# Fitting an antibody to the helical surface of FlgN

An antibody against the flagellar biosynthesis protein FlgN faces a mixed chemical problem at this site. The start of the target chain lies beside helices that display both hydrocarbon and charged side chains, so a binder must cover greasy surface without stripping polar groups of water and leaving them unpaired.

Target sequence: MLALNDILNKITEMLQTLSTILQTEQQLLIENSTTNQLNDIINKKNELLIQLKLLDEKRIKLNKQFNIQPPYIENSAIATHWQLITDKTKLLANINRDNGLIIQNRMNITQQTINYLKGLNSPAIYTNNGYQQTDVILSKRAKV

Starting antibody Fv: VH: QITLKESGPTLVKPTQTLTLTCTFSGFSPTPLYTVDSWIRQPPGKALEWLASIFSSGEKLYNPSLKSRLTVTKDTSKNQVVLTMTNMDPVDTATYYCARIDSTGLAYWGQGTLVTVSS VL: DIQMTQSPSSLSTSVGDRVTITCRASQDIIDYLAWYQQKPGKAPKLLIHDADTLQSGVASRFSGSGSGTDFTFTISSLQPEDVATYFCQQSLSDSLTFGQGTKLEIK

Predicted structure:
């Protein structure tokens, strides 16, 4: 119970940070900000998502070790906290998906512009990573 | 910023019941999911956890002392109260209240020395 | 209960020296270990949580390491203000338990 409460507190703090990161990402996408700013926020998001995954894996290990399971009804404070985490996670998943749609729309516009220029006088040059490396990463992460 | 202060008697006689109050002040917005604990330290000895209470009112007790301990919470007064029955000279210790956050026992009161003697 | 055993029980060394204190748990506690500093007449102060994570506002000369049953606390360069008792605490179980402490003094 105490160890579980600790993990839920840590998850809540990271979800609050993730909310700020996702709102910043969305603002940078809407404002057509520089690639460096967008890359910085994406790296912060990725690091945080990895940490959240590790915390959730710890939670699952505690569940097995102490033979407890969500929604943790044996302790009302834990159960209430878990419900709030679940609700916040759904909210942030929606924001992340919306950011992913913005990124996909920008990729479509970029590809249309490149195809138009190819029709005028110059073929586009595709590389293993230079054309789409950042955009591909953003698309995968927007799905949560 | 949270501060904690223990209050209660500093001298009790053997067999008496000890009642200690921890008063919390200086809150950030609503501390959901907090766990408040009582911990004691006999002079020159290790810390010993006594009891914890969740924001819900759920309680945990040290199994070796459970029959003697009661912890309650009064949210309207921002207080956590420990009651320990049948005091003995071996229970002479500094008694602390503390709050657990995501890092651990991050907030401690100053402690109150309780002496149990005739 | 999970028993926590510290070594050494006391230590006397010089300013600038590296200090190492160990803590052993009676069973696997993963990384659910914290380190505290306590000065005479004062409440404990949290220094390290989750075995190796420095608490906000704590000097970088303090560090922790280990997992499972064996944990180490280190002061990289002892300062005069570090004279205190140091102890570990496990939080895996609902019965929190503390090490007996290591009293650190300057020669």
């Amino acid at each position: 119970m105490l160890a579980l409460n600790d993990i839920l507190n840590k998850i809540t703090e990271m979800l609050q940070t993730l909310s700020t990161i996702l709102q910043t990402e969305q603002q940078l996408l809407i404002e057509n900000s520089t690639t460096n700013q967008l890359n910085d926020i994406i790296n912060k998001k990725n690091e945080l998502l990895i940490q959240l995954k590790l915390l959730d894996e710890k939670r699952i290990k505690l569940n097995k070790q102490f033979n407890i399971q969500p929604p943790y009804i044996e302790n009302s404070a834990i159960a209430t906290h878990w419900q709030l985490i679940t609700d916040k996670t759904k909210l942030l998943a929606n924001i992340n998906r919306d950011n992913g749609l913005i990124i996909q729309n920008r990729m479509n516009i970029t590809q249309q512009t490149i195809n138009y220029l190819k029709g005028l006088n110059s073929p586009a040059i595709y590389t293993n990573n230079g054309y789409q490396q950042t955009d591909v990463i953003l698309s995968k992460r927007a799905k949560v | 910023q949270i501060t904690l202060k223990e209050s209660g008697p500093t001298l009790v006689k053997p067999t008496q019941t000890l009642t200690l109050t921890c008063t919390f002040s200086g809150f950030s917005p609503t501390p959901l999911y907090t766990v408040d604990s009582w911990i004691r330290q006999p002079p020159g000895k290790a810390l010993e956890w006594l009891a914890s209470i969740f924001s819900s009112g759920e309680k945990l007790y040290n199994p070796s002392l459970k029959s003697r301990l009661t912890v309650t919470k009064d949210t309207s007064k921002n207080q956590v109260v420990l009651t320990m029955t049948n005091m003995d000279p071996v229970d002479t210790a500094t008694y602390y209240c503390a709050r657990i956050d995501s890092t651990g026992l991050a907030y401690w009161g100053q402690g109150t020395l309780v002496t149990v003697s005739s | 209960d999970i028993q926590m055993t510290q070594s050494p029980s006391s230590l006397s060394t010089s300013v600038g020296d590296r200090v190492t204190i160990t803590c052993r748990a009676s069973q696997d506690i993963i990384d659910y270990l914290a380190w505290y500093q306590q000065k005479p007449g004062k409440a404990p102060k949290l220094l390290i949580h989750d075995a190796d994570t420095l608490q906000s506002g704590v000097a970088s000369r303090f560090s922790g390491s280990g997992s499972g049953t064996d944990f180490t606390f280190t002061i990289s360069s002892l300062q005069p203000e570090d004279v205190a008792t140091y102890f570990c605490q496990q939080s895996l179980s609902d019965s929190l338990t503390f090490g007996q402490g290591t009293k650190l003094e300057i020669k």

All structures and outcomes here are computed predictions, with no affinity measurements behind them. Numbering is sequential along each chain. Binder residues are marked heavy or light, and unmarked residues belong to FlgN.

In the starting model, heavy V35, heavy F54, heavy L60 and light L96 surrounded target L2, while light D94 hydrogen-bonded to the backbone of M1 and L2. Light D31 and light D50 formed salt bridges with K58 and K10, respectively. Each candidate was built from the incumbent, the best design so far, and its replacements were carried forward only if it ranked higher.

## 1. Light D94A/L96T

Light D94A/L96T ranked far lower than the starting design. No reliable pose emerged, so the explanation is inferred: alanine cannot reproduce the aspartate's hydrogen bonds to M1 and L2, and threonine offers L2 less hydrocarbon than leucine does.

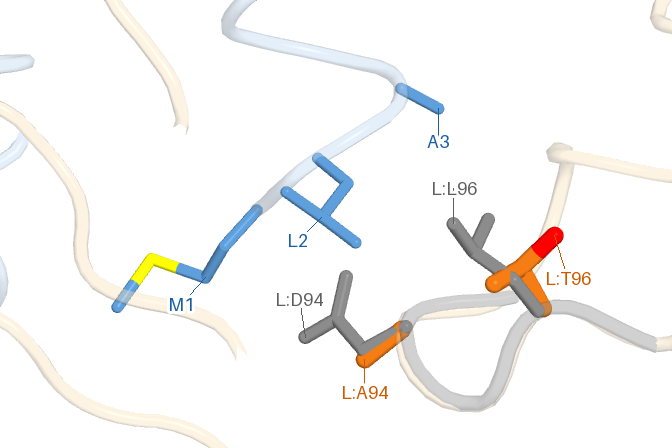
Light D94A/L96T overlaid on the incumbent's pose near M1, L2 and A3, with old side chains gray, new ones orange and target residues blue. Dashes in these pictures mark polar contacts in a single prediction; the discussion ignores those that don't recur across predictions.

## 2. Heavy E58R/light L92I

Heavy E58R/light L92I was disfavored by the calculation. The arginine touched M1 where the glutamate had touched N75, and the isoleucine settled against L62 and F66, which leucine had only grazed. However, heavy Y33 lost its backbone hydrogen bond to N5 and heavy S56 left A77, losses that may have outweighed the added packing.

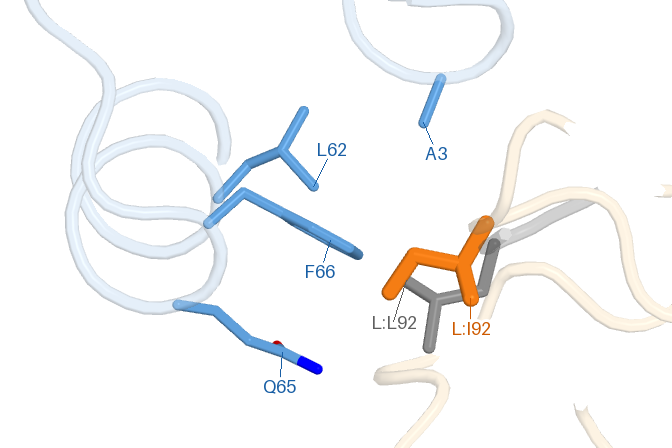
Light L92I beside target A3, L62, Q65 and F66.

## 3. Heavy L32V/V35I

Heavy L32V/V35I ranked lower. Neither residue at heavy 32 engaged the target steadily, while heavy I35 retained L2 and also reached N5. These contacts do not explain the decline.

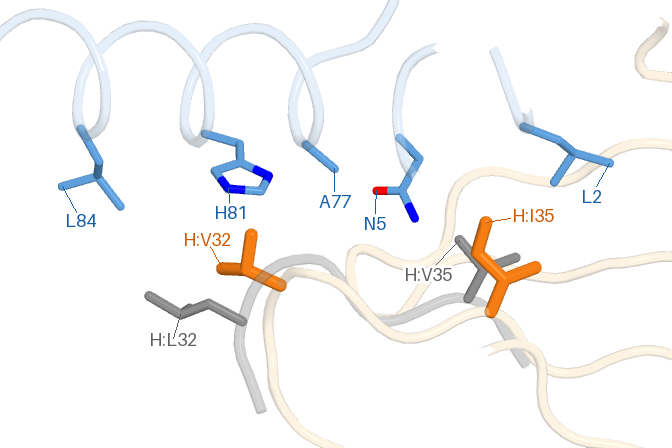
Heavy L32V/V35I with target L2, N5, A77, H81 and L84.

## 4. Heavy F54L/light D31W

Heavy F54L/light D31W was computed to be strongly unfavorable, and the antibody could not be placed with confidence. The phenylalanine had covered M1, L2 and N5, and the aspartate had paired with K58. Exchanging that charge for a bulky indole was plausibly costly, although the two effects were not separated.

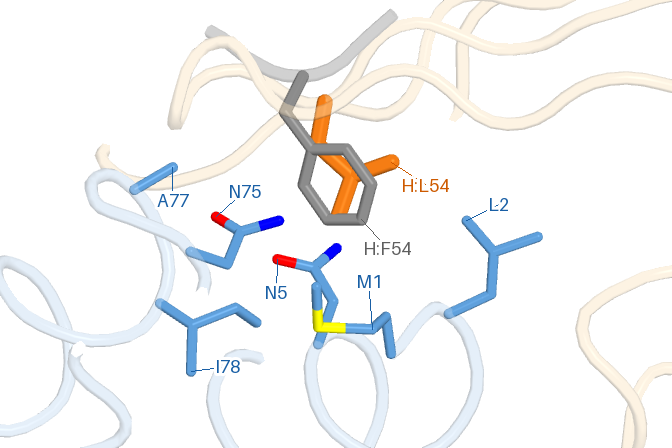
Heavy F54L overlaid on the incumbent's pose near target M1, L2 and N5.

## 5. Heavy S52R/light L92F

The calculation strongly disfavored heavy S52R/light L92F, leaving the pose uncertain. Heavy S52 had made no lasting target contact, and light L92 had only skimmed A3, L62, Q65 and F66. A long, charged arginine may have been hard to accommodate in the space of a serine.

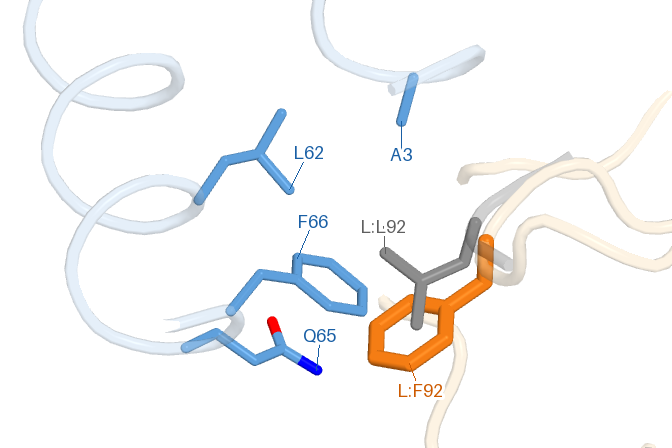
Light L92F overlaid on the incumbent's pose near target A3, L62, Q65 and F66.

## 6. Heavy F54R/light Y32V

Heavy F54R/light Y32V ranked far lower and gave no dependable pose. It removed the aromatic rings that had lain against M1, L2 and N5 on the heavy side and A3 on the light side. A charged arginine and a short valine were presumably poor substitutes on this largely nonpolar surface.

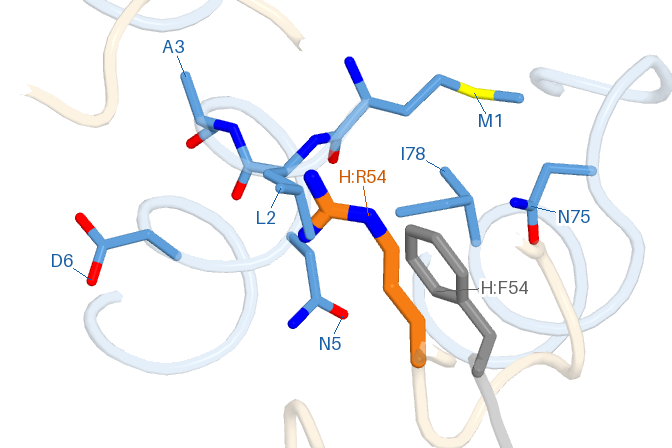
Heavy F54R overlaid on the incumbent's pose near target M1, L2, A3 and N5.

## 7. Heavy E58M/light L96F

Heavy E58M/light L96F was strongly disfavored, and its placement was unresolved. Methionine removed a charged group beside N75, while phenylalanine enlarged a side chain already touching L2. Crowding around L2 is one possible explanation.

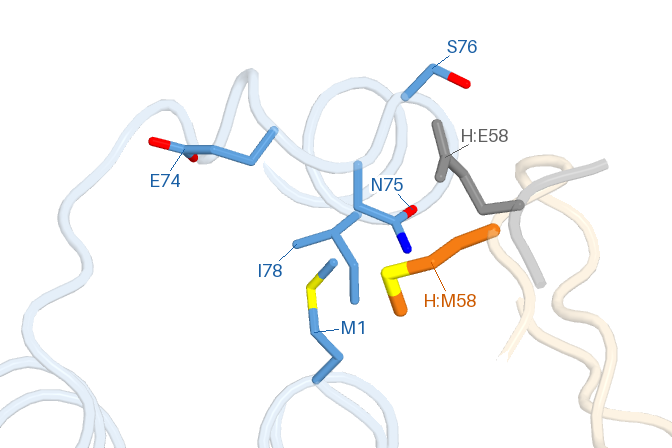
Heavy E58M overlaid on the incumbent's pose near target M1, E74 and N75.

## 8. Heavy Y33P/light L92F

Heavy Y33P/light L92F ranked higher and became the incumbent. Proline gave up the tyrosine's contacts with T80 and L84 but kept H81, and the backbone hydrogen bond moved from N5 to N9. Light F92 rested against L62, Q65 and F66, and light I30 gained K61. Proline may have steadied its loop while the ring filled a loosely covered patch, but neither can be credited alone.

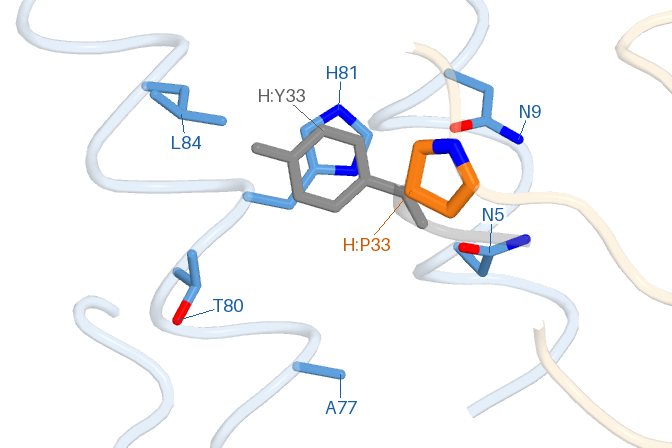
Heavy Y33P with target N5, N9, T80, H81 and L84.

## 9. Heavy F54L/light D28Q

Heavy F54L/light D28Q ranked about level with the incumbent and was not retained. Leucine kept N5 but lost M1 and L2, while light Q28 turned a glancing contact with Q65 into packing and a backbone hydrogen bond. Heavy P33 lost its bond to N9. Gains and losses may have cancelled.

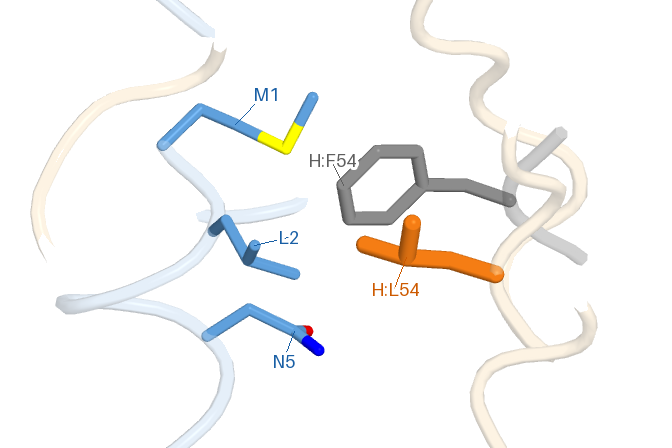
Heavy F54L beside target M1, L2 and N5.

## 10. Light D31Q/S93Y

Light D31Q/S93Y was computed to be highly unfavorable. The tyrosine reached F66, where serine had only brushed L2, but the neutral glutamine lost the salt bridge to K58. Heavy P33 also lost its bond to N9. Together with candidate 4, this suggests that the charge at light 31 mattered.

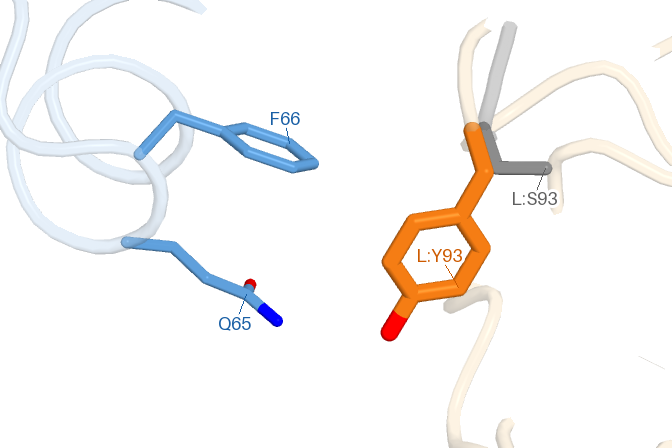
Light S93Y beside target Q65 and F66.

## 11. Heavy F54L/D101K

Heavy F54L/D101K was favored, and both replacements were carried forward. Leucine kept M1 but let go of L2 and N5, and heavy S102 switched its hydrogen bond from E13 to K10. The lysine made no steady contact, but the aspartate it replaced had grazed the acidic D6. Relief of charge repulsion is therefore a reasonable, though unisolated, explanation.

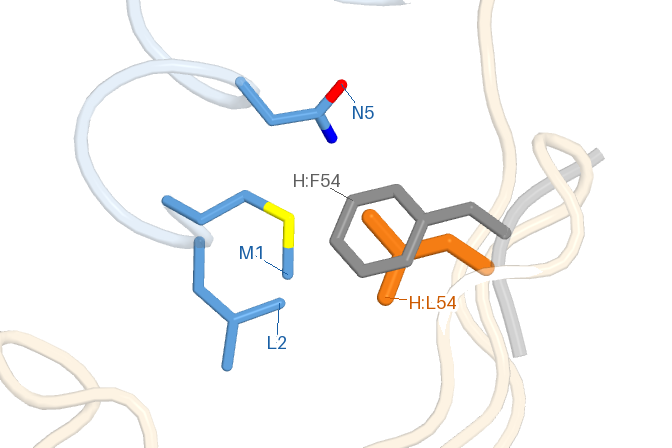
Heavy F54L with target M1, L2 and N5.

## 12. Heavy E58S/light F92M

Heavy E58S/light F92M ranked lower. Serine still touched M1 but lacked the hydrogen bond that glutamate now made to N75. Methionine met the same L62, Q65 and F66 as the ring, perhaps less snugly. Heavy L32 also withdrew from N9 and T12, and heavy P33 lost its bond to N9.

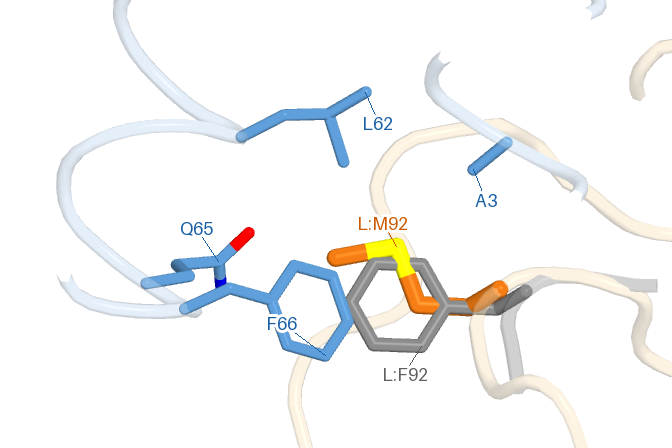
Light F92M beside target A3, L62, Q65 and F66.

## 13. Light D94N/L96W

The calculation strongly disfavored light D94N/L96W. Asparagine preserved the hydrogen bonds to the M1 and L2 backbone, and tryptophan still met L2, but packing against M1 diminished. A neutral amide may suit the positively charged amino terminus less well than a carboxylate, or the indole may have been too large.

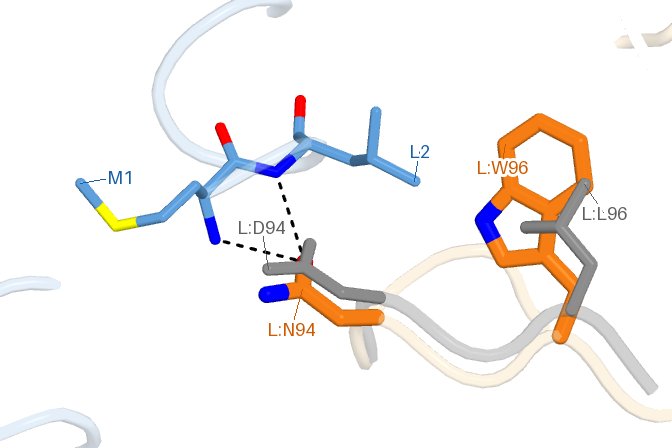
Light D94N/L96W beside target M1 and L2.

## 14. Heavy L32P/light D94E

Heavy L32P/light D94E ranked far below the incumbent. Proline abandoned the leucine's contacts with N9, T12 and E13. Glutamate kept the charge and touched M1, yet lost the backbone hydrogen bonds, suggesting that side-chain length matters at light 94 as well as charge.

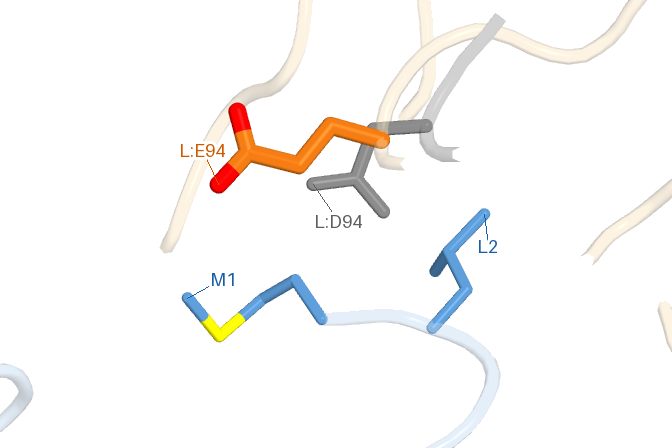
Light D94E beside target M1 and L2.

## 15. Heavy S102M/light D28Y

Heavy S102M/light D28Y was computed to be unfavorable. Methionine traded a hydrogen bond to K10 for packing along N9, K10 and E13. Tyrosine leaned on Q65, where aspartate had lightly touched K61 and Q65. Covering such polar residues without pairing them may have cost more than it returned.

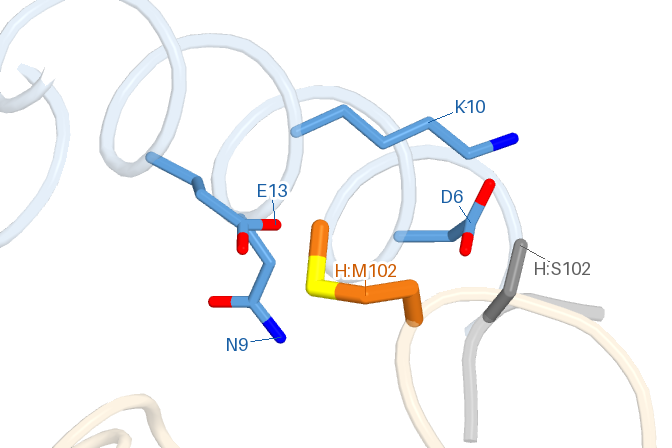
Heavy S102M with target D6, N9, K10 and E13.

## 16. Heavy L54F/light Y32F

Heavy L54F/light Y32F ranked higher and became the incumbent. The restored heavy F54 regained L2 and N5 alongside M1. Light F32 lost the tyrosine's hydrogen bond to the A3 backbone and its contact with L62, but kept touching A3 and K58 and added I7. Better nonpolar packing at either position could account for the gain.

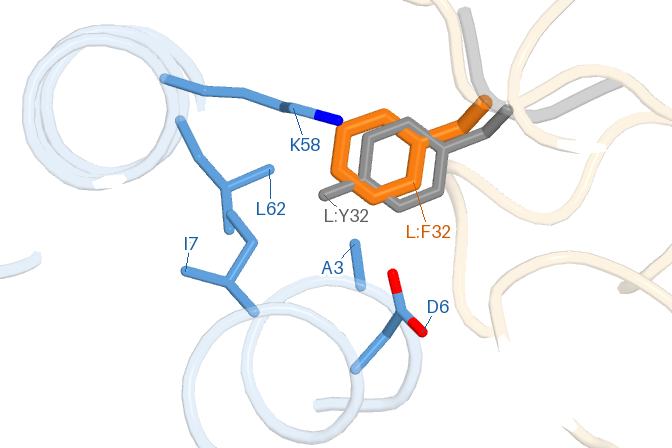
Light Y32F with target A3, D6, I7, K58 and L62.

## 17. Heavy F54D/light F92D

Heavy F54D/light F92D was strongly disfavored. Heavy D54 left M1, L2 and N5 and scarcely reached N75, while light D92 kept F66 but lost L62 and Q65. Short, strongly hydrated carboxylates were probably ill suited to these greasy patches.

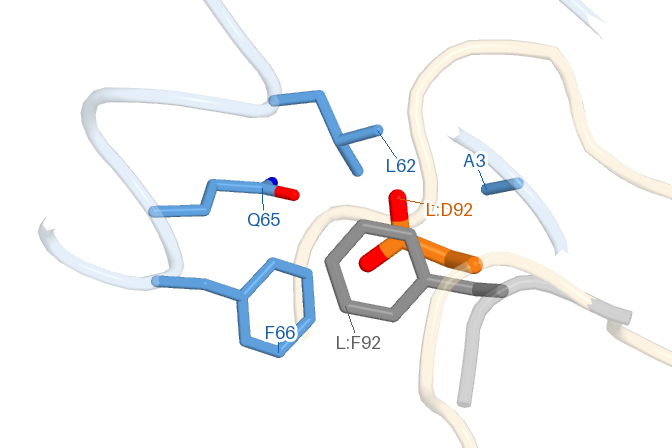
Light F92D beside target A3, L62, Q65 and F66.

## The resulting design

Candidate 16 was the best overall and ranked far higher than the start. It carried heavy Y33P/D101K and light Y32F/L92F, and its interface was predicted with confidence.

Final sequence: VH: QITLKESGPTLVKPTQTLTLTCTFSGFSPTPLPTVDSWIRQPPGKALEWLASIFSSGEKLYNPSLKSRLTVTKDTSKNQVVLTMTNMDPVDTATYYCARIKSTGLAYWGQGTLVTVSS VL: DIQMTQSPSSLSTSVGDRVTITCRASQDIIDFLAWYQQKPGKAPKLLIHDADTLQSGVASRFSGSGSGTDFTFTISSLQPEDVATYFCQQSFSDSLTFGQGTKLEIK

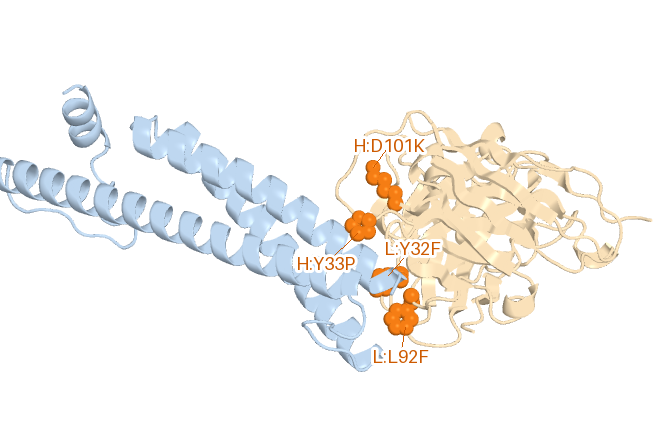
The final complex, with FlgN pale blue, the antibody pale orange and side chains that differ from the start as orange spheres.

## What FlgN asks of a binder

The predictions favor a nonpolar enclosure for target L2, built from heavy V35, heavy F54, heavy L60 and light L96, with a short carboxylate at light 94 holding the backbone of M1 and L2. Leucine was tolerated at heavy 54 in some combinations. They also favor phenylalanine at light 92 against L62, Q65 and F66, and at light 32 against A3, I7 and K58, with light I30 covering the adjoining helix surface.

Around that core, the favored model pairs light D31 with K58, light D28 with K61, light D50 with K10 and heavy E58 with N75. Heavy L32 lies along N9, T12 and E13, the heavy P33 backbone bonds to N9, and heavy 101 carries no acid near D6.

The calculations argue against charge at heavy 54 or light 92, aromatic bulk at light 96, and giving up the aspartate at light 31 or light 94. Because replacements always came in pairs, these preferences for individual positions remain inferences.